# A nanobody against a Parcubacteria glycosyl transferase family 3 N-terminal domain

A methionine projects from one helix of this site, offering a flexible, nonpolar side chain beside a neighbouring helix rich in glutamates. The target is a glycosyl transferase family 3 N-terminal domain-containing protein from the Parcubacteria group, and the binder is a nanobody. All structures and binding effects here are computed, not measured.

Target sequence: MGHPFAKMFETALSKSTPTDNAVLTEAMRLLGKGYSPEEIFSVLERMSHGRLDDDETEILVEAVEEFETYRP

Starting nanobody: QVQLQESGGGLVQAGGSLRLSCVASGRTLDLDNVVWFRQAPGKERKFVAAIIGDGIIYAESVKGRFTISRDNAKNTVHLQMNSLKPEDTAVYYCHSRQPETGKHYWGKGTQVTVSS

Modelled complex:
Amino acid sequence: MGHPFAKMFETALSKSTPTDNAVLTEAMRLLGKGYSPEEIFSVLERMSHGRLDDDETEILVEAVEEFETYRP
Amino acid sequence: QVQLQESGGGLVQAGGSLRLSCVASGRTLDLDNVVWFRQAPGKERKFVAAIIGDGIIYAESVKGRFTISRDNAKNTVHLQMNSLKPEDTAVYYCHSRQPETGKHYWGKGTQVTVSS
Repeated sequence: MGHPFAKMFETALSKSTPTDNAVLTEAMRLLGKGYSPEEIFSVLERMSHGRLDDDETEILVEAVEEFETYRP
Repeated sequence: QVQLQESGGGLVQAGGSLRLSCVASGRTLDLDNVVWFRQAPGKERKFVAAIIGDGIIYAESVKGRFTISRDNAKNTVHLQMNSLKPEDTAVYYCHSRQPETGKHYWGKGTQVTVSS
């Protein structure tokens, strides 16, 4: 069983489009609930590796790059 | 050159209101994604509110008291802060990521001080 955030992000990824990054939106919601930017970043970053689908990779990398700046 | 500038901070009594602005200057910067953070002395920077495209997210500690909005005509994002508490005292920063280059831009911050 993967990290609970990973399951949430996989679901969001399936709904994402080039103009509507649902992964980023979900990650920001977790941030708003008070979860650690480090924990969110690490899950997103891990998910972005080794994927065969270029569109999925691009969506995840966008979220990773956004959260990289939020880390302390 | 693209720069972000915060304004609207100041000293206010508890229960009062302030309206912060985040303005992109220089070349056109798309303020589609703007995030406000705050940092109190000796503490880590904390998330406050975000506007991401059409989506708006608030930290639980400010929900119902703060409102974020975008004014595209002025290329400005506002943070309306009502019912201010001493705990809201901090330097407030806005942040935006330029989509085409992936570069991150931060303002210099604006001080908000809430006295009891």

Numbering runs sequentially along each chain, without an antibody scheme. Each round mutates the template, the best binder so far, and is compared with it.

## The two helices

At the start, binder Val35, Phe47, Ile52 and Ile57 surround target Met28. On the other helix, target Glu65 forms a salt bridge with binder Arg97, and target Tyr70 rests against framework Phe37.

In round 1, Ile57→Met + Ala59→Asp + His104→Tyr is predicted to be highly detrimental to binding. In the template, CDR2 Ile57 covers target Met28 and Arg29, Ala59 grazes target Gly32, and CDR3 His104 hydrogen-bonds to the target's Glu65 backbone. The variant has no reliable pose, so the cause is unclear.

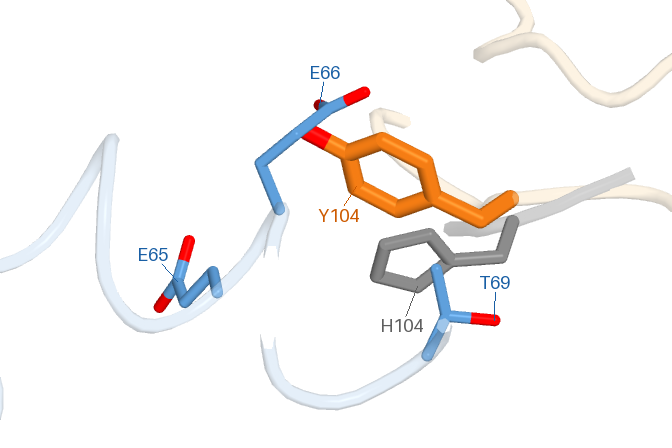
His104→Tyr near target Glu65, Glu66 and Thr69, with the old side chain gray, the new one orange and target residues blue. Each close-up shows one of several predicted models, with close polar atoms joined by dashes; the text counts only contacts that most of the models share.

Round 2 gives the Ile57→Leu + His95→Asp + Arg97→His variant, expected to associate about as readily as the template. Leu57 keeps the old packing and adds target Thr25, while CDR3 Asp95 only brushes target Tyr70. His97 trades the salt bridge for a hydrogen bond to target Glu66. These changes may offset each other, and the template stays.

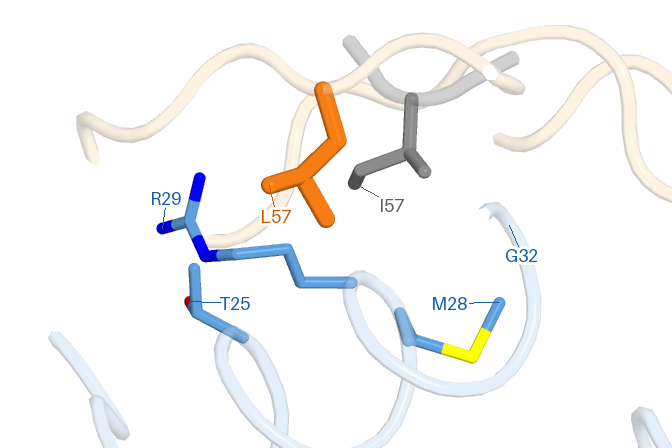
Ile57→Leu with target Thr25, Met28, Arg29 and Gly32.

The round 3 binder, bearing Asn33→Val + Tyr58→Asp + Ala59→Asn, engages the target less tightly in the model. CDR1 Asn33 originally just reaches target Leu24, and the two CDR2 residues skim target Gly32. The variant's placement is uncertain, and such faint contacts do not explain the loss.

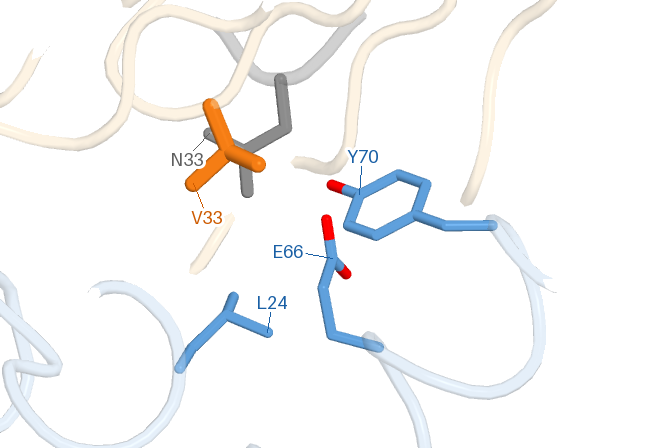
Asn33→Val with target Leu24, Glu66 and Tyr70.

If the binder takes Arg97→Lys + His104→Arg, as in round 4, it is predicted to bind far less strongly. Both replace CDR3 residues that bond to target Glu65. Positive side chains would seem to suit this acidic helix, but no dependable pose emerges to show what they do.

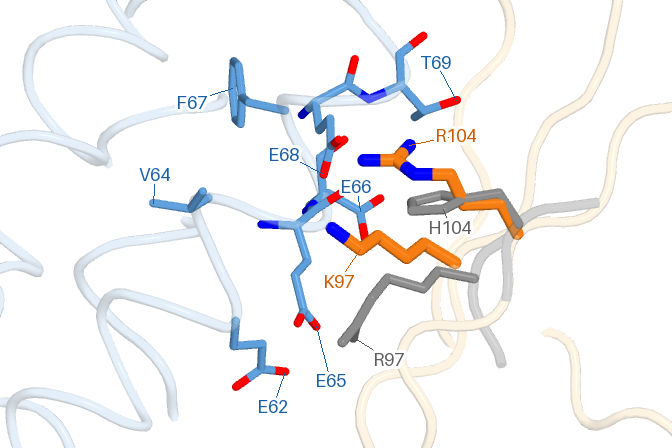
Arg97→Lys + His104→Arg along the target helix from Glu62 to Thr69.

Round 5's Asn33→Tyr + Ala50→Met variant is dropped, with much weaker computed binding. Large side chains replace small ones at the fringes of target Leu24 and Met28. Crowding is possible, though the pose is too uncertain to tell.

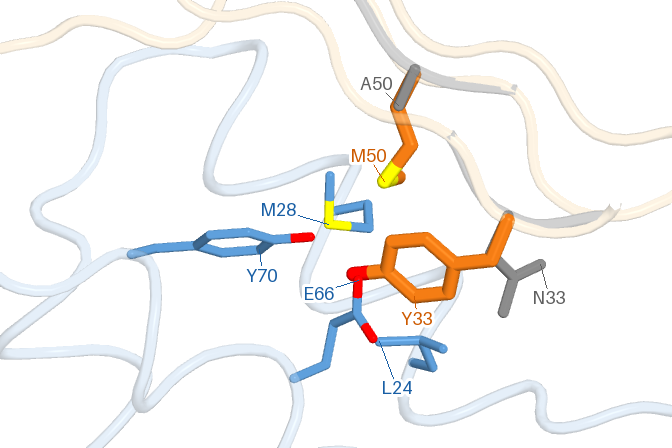
Asn33→Tyr + Ala50→Met with target Leu24, Met28, Glu66 and Tyr70.

## CDR2 and the Asp20–Thr25 edge

For binding, round 6's Gly55→Asn + Ile57→Val is predicted to be highly beneficial. Gly55 has no steady contact, whereas the Asn55 amide hydrogen-bonds to target Asp20 and Thr25 and packs against the latter. The smaller Val57 still covers target Met28 and Arg29. The new polar anchor is a plausible cause, though neither mutation is tested alone. This variant becomes the template.

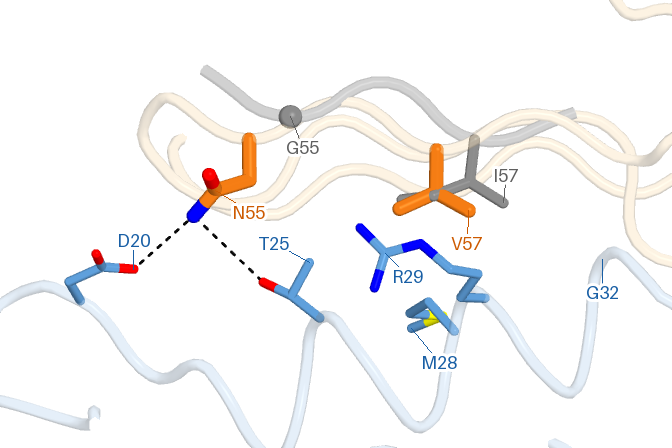
Gly55→Asn + Ile57→Val with target Asp20, Thr25, Met28, Arg29 and Gly32.

Round 7 makes the Ile52→Leu + Asn55→Ser + His104→Gln variant, modelled as associating less readily. Leu52 packs against target Leu24 and Met28 as isoleucine does. The shorter Ser55 loses both hydrogen bonds, and Gln104 loses the bond to the target's Glu65 backbone. Either loss could matter.

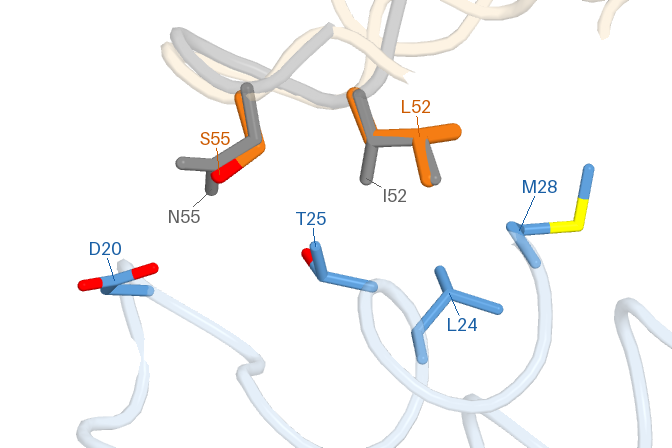
Ile52→Leu + Asn55→Ser with target Asp20, Leu24, Thr25 and Met28.

Bearing Ile52→Phe + Asn55→Thr, the round 8 binder is expected to hold the target less tightly. The aromatic ring finds the same partners, target Leu24 and Met28, but Thr55 only grazes target Thr25. Again, a short hydroxyl side chain does not reproduce the amide's bonds.

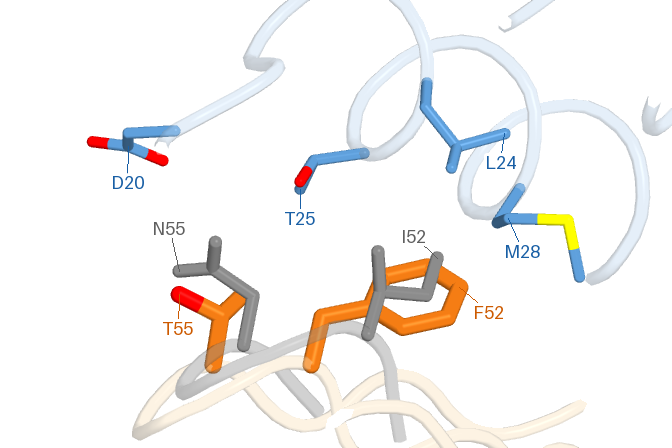
Ile52→Phe + Asn55→Thr with target Asp20, Leu24, Thr25 and Met28.

With Asn55→Ser + Val57→Ile in round 9, the binder is predicted to bind less strongly. Ile57 touches the same target residues as valine, while Ser55 gives up the bonds to target Asp20 and Thr25. All three variants that replace Asn55 fare worse, suggesting that its reach matters.

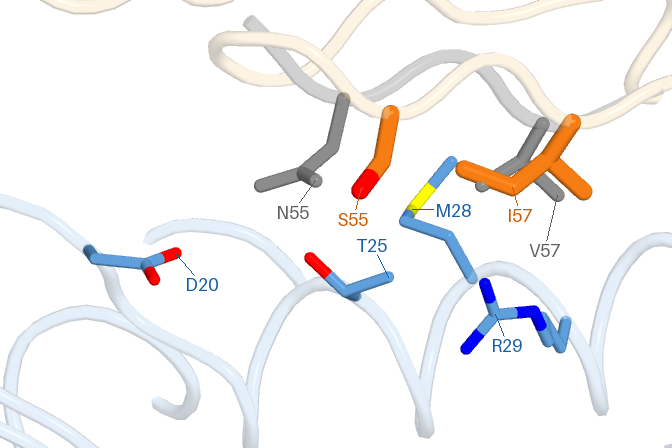
Asn55→Ser + Val57→Ile with target Asp20, Thr25, Met28 and Arg29.

## CDR1 and CDR3 around Glu66

The Asn33→Tyr + Tyr58→Gln variant of round 10 is set aside for weaker predicted binding. Tyr33 packs against target Leu24 and Glu66 and hydrogen-bonds to the latter, while position 58 still just skims target Gly32. However, binder His95 and Arg97 lose packing on the acidic helix, so the ring may gain its contacts at their expense.

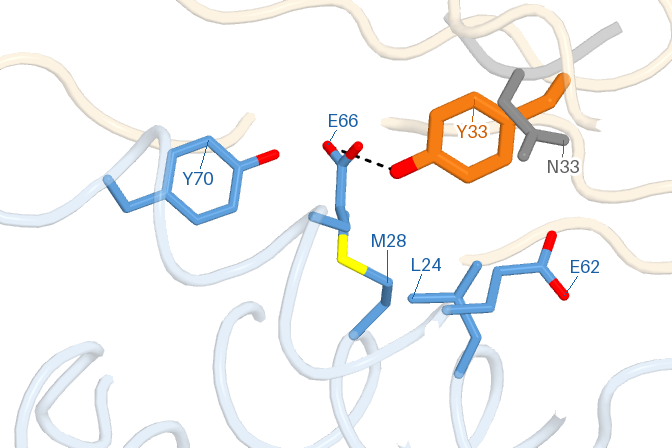
Asn33→Tyr with target Leu24, Met28, Glu62, Glu66 and Tyr70.

In round 11, Asp30→Ser + Arg97→Lys is computed to benefit binding. Lys97 moves the salt bridge from target Glu65 to Glu66, which also gains a hydrogen bond from binder Asn33. Binder His104 loses its bond to the target backbone. CDR1 position 30 has no steady contact either way, though removing a negative charge may help near an acidic surface. Both mutations enter the template.

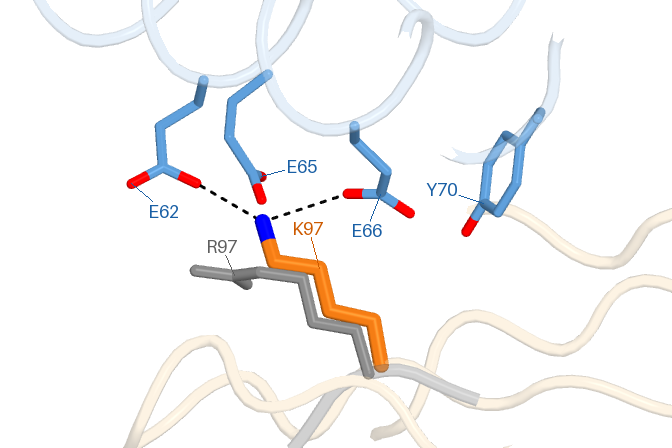
Arg97→Lys with target Glu62, Glu65, Glu66 and Tyr70.

Round 12 yields the Asn33→Thr + Ile52→Leu + Asp54→Glu variant, expected to associate less readily. Thr33 loses the hydrogen bond to target Glu66, and Leu52 keeps target Leu24 but slips off Met28. CDR2 Asp54 sits close to the like-charged target Asp20, and glutamate leaves that pairing without forming any steady contact.

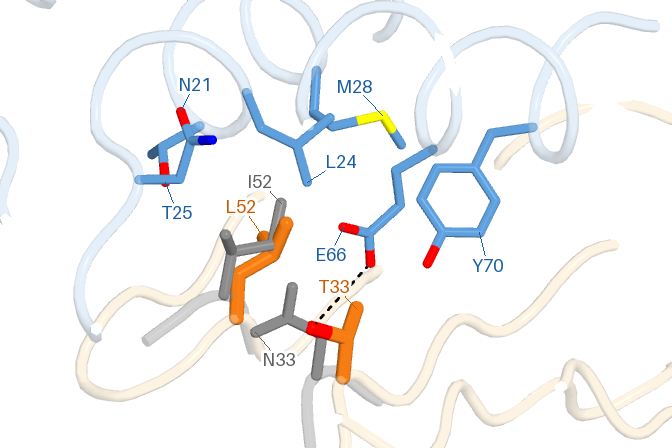
Asn33→Thr + Ile52→Leu with target Asn21, Leu24, Thr25, Met28, Glu66 and Tyr70.

The round 13 binder, carrying Asn33→Ser + Lys97→His, engages the target far less tightly in the model. Ser33 no longer bonds to target Glu66, and the mostly uncharged His97 offers it a hydrogen bond in place of a salt bridge. Histidine is tolerated in round 2, so weakening both contacts together may be what costs so much.

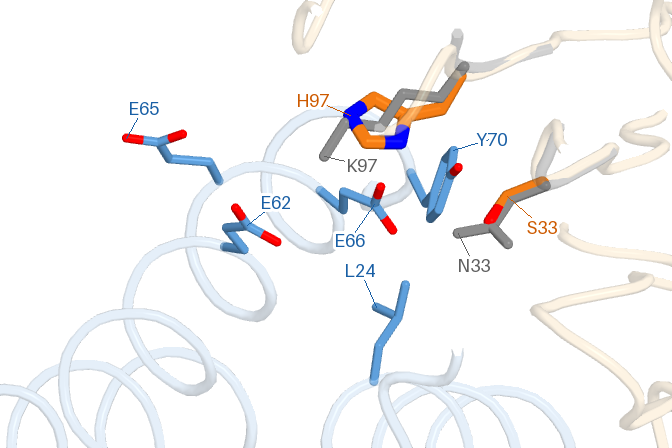
Asn33→Ser + Lys97→His with target Leu24, Glu62, Glu65, Glu66 and Tyr70.

Given Asn33→Gln + His104→Ser in round 14, the binder is predicted to bind less strongly. The longer amide keeps the bond to target Glu66 and adds one to Tyr70, but little Ser104 gives up most of the packing against target Thr69. That loss may outweigh the extra bond.

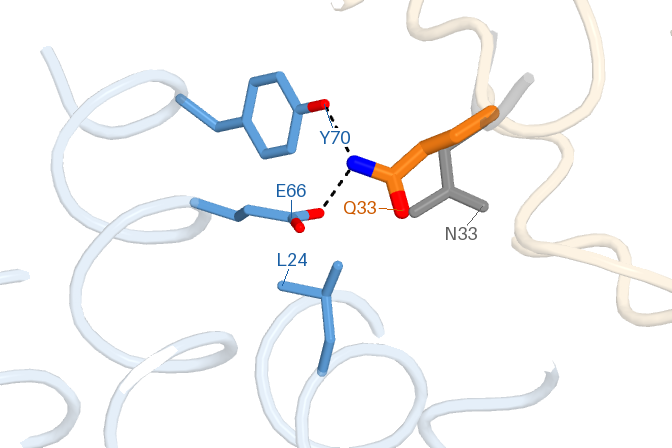
Asn33→Gln with target Leu24, Glu66 and Tyr70.

## The Leu24 patch and the acidic rim

Round 15's Ile52→Leu + Lys97→Arg variant brings no clear predicted gain or loss, and the template stays. Leu52 preserves the packing against target Leu24 and Met28. Arg97 returns the salt bridge to target Glu65, and binder His104 regains its backbone bond while binder Asn33 loses its bond to target Glu66.

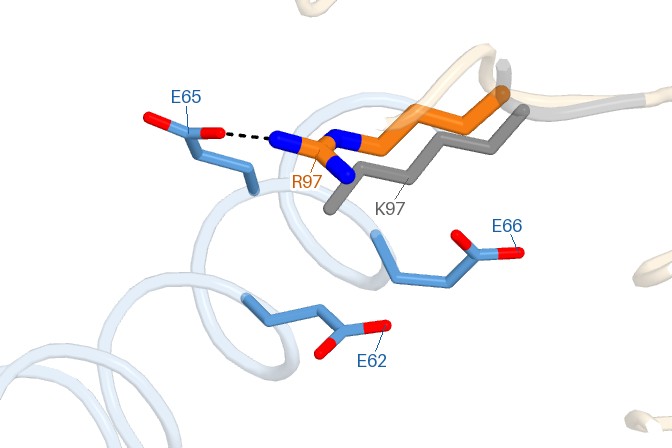
Lys97→Arg with target Glu62, Glu65 and Glu66.

For binding, Ala59→Gly + Lys97→Arg in round 16 is modelled as roughly neutral and is not carried forward. Gly59 skims target Gly32 as alanine does, and Arg97 again switches to target Glu65. The two basic residues appear interchangeable on this template, so lysine alone may not explain round 11.

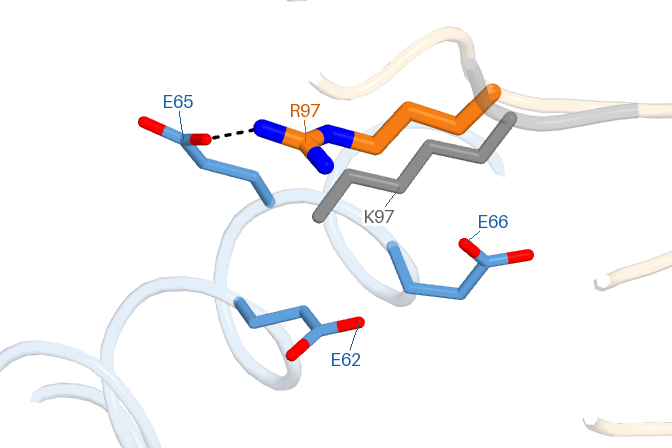
Lys97→Arg beside target Glu62, Glu65 and Glu66.

Round 17 produces the Ile52→Leu + Asp54→Ser + His104→Arg variant, predicted to associate more readily. Leu52 keeps its nonpolar partners. Ser54 replaces the like-charge pairing with hydrogen bonds to target Asp20, one involving the backbone. Arg104 retains the packing on target Thr69 and adds a hydrogen bond, although it also appears in the much poorer round 4 variant. Either polar change could account for the gain, and all three mutations are kept.

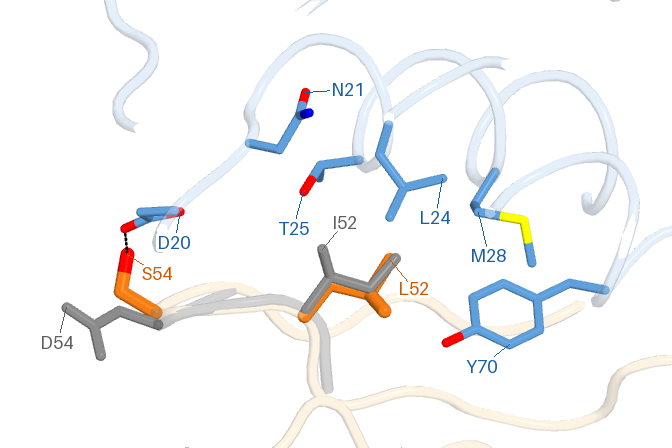
Ile52→Leu + Asp54→Ser with target Asp20, Asn21, Leu24, Thr25, Met28 and Tyr70.

## The whole interface

The round 17 design is the best overall, with a confidently modelled interface and far stronger predicted binding than the start. It carries Asp30→Ser + Ile52→Leu + Asp54→Ser + Gly55→Asn + Ile57→Val + Arg97→Lys + His104→Arg.

Final nanobody: QVQLQESGGGLVQAGGSLRLSCVASGRTLSLDNVVWFRQAPGKERKFVAAILGSNIVYAESVKGRFTISRDNAKNTVHLQMNSLKPEDTAVYYCHSKQPETGKRYWGKGTQVTVSS

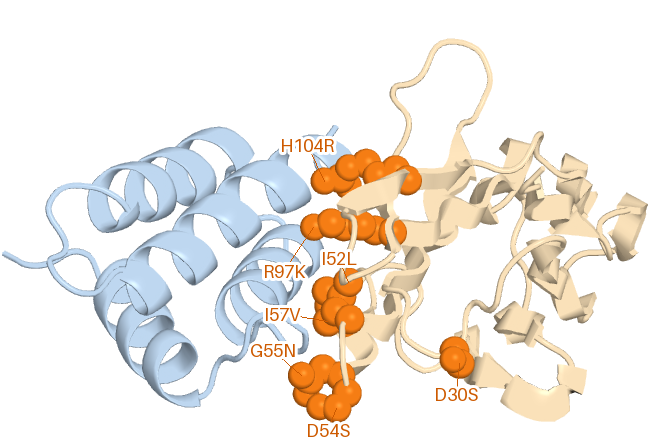
The final complex, with the target pale blue, the binder pale orange and side chains that differ from the start as orange spheres.

The predictions favor nonpolar cover for target Leu24 and Met28, supplied by binder Phe47, Leu52 and Val57, while binder Val35, Phe37 and His95 pack against target Tyr70. At target Asp20 and Thr25, they favor neutral hydrogen-bond donors: serine at binder position 54 and asparagine at 55. The target's glutamates suit lysine or arginine at binder position 97, with binder Asn33 alongside, and target Thr69 suits a residue at binder position 104 large enough to pack against it.

Because the mutations come in groups, the cautions are inferences. The predictions argue against shortening binder Asn55, replacing binder Asn33, placing an acid beside target Asp20, or weakening both contacts to target Glu66 at once.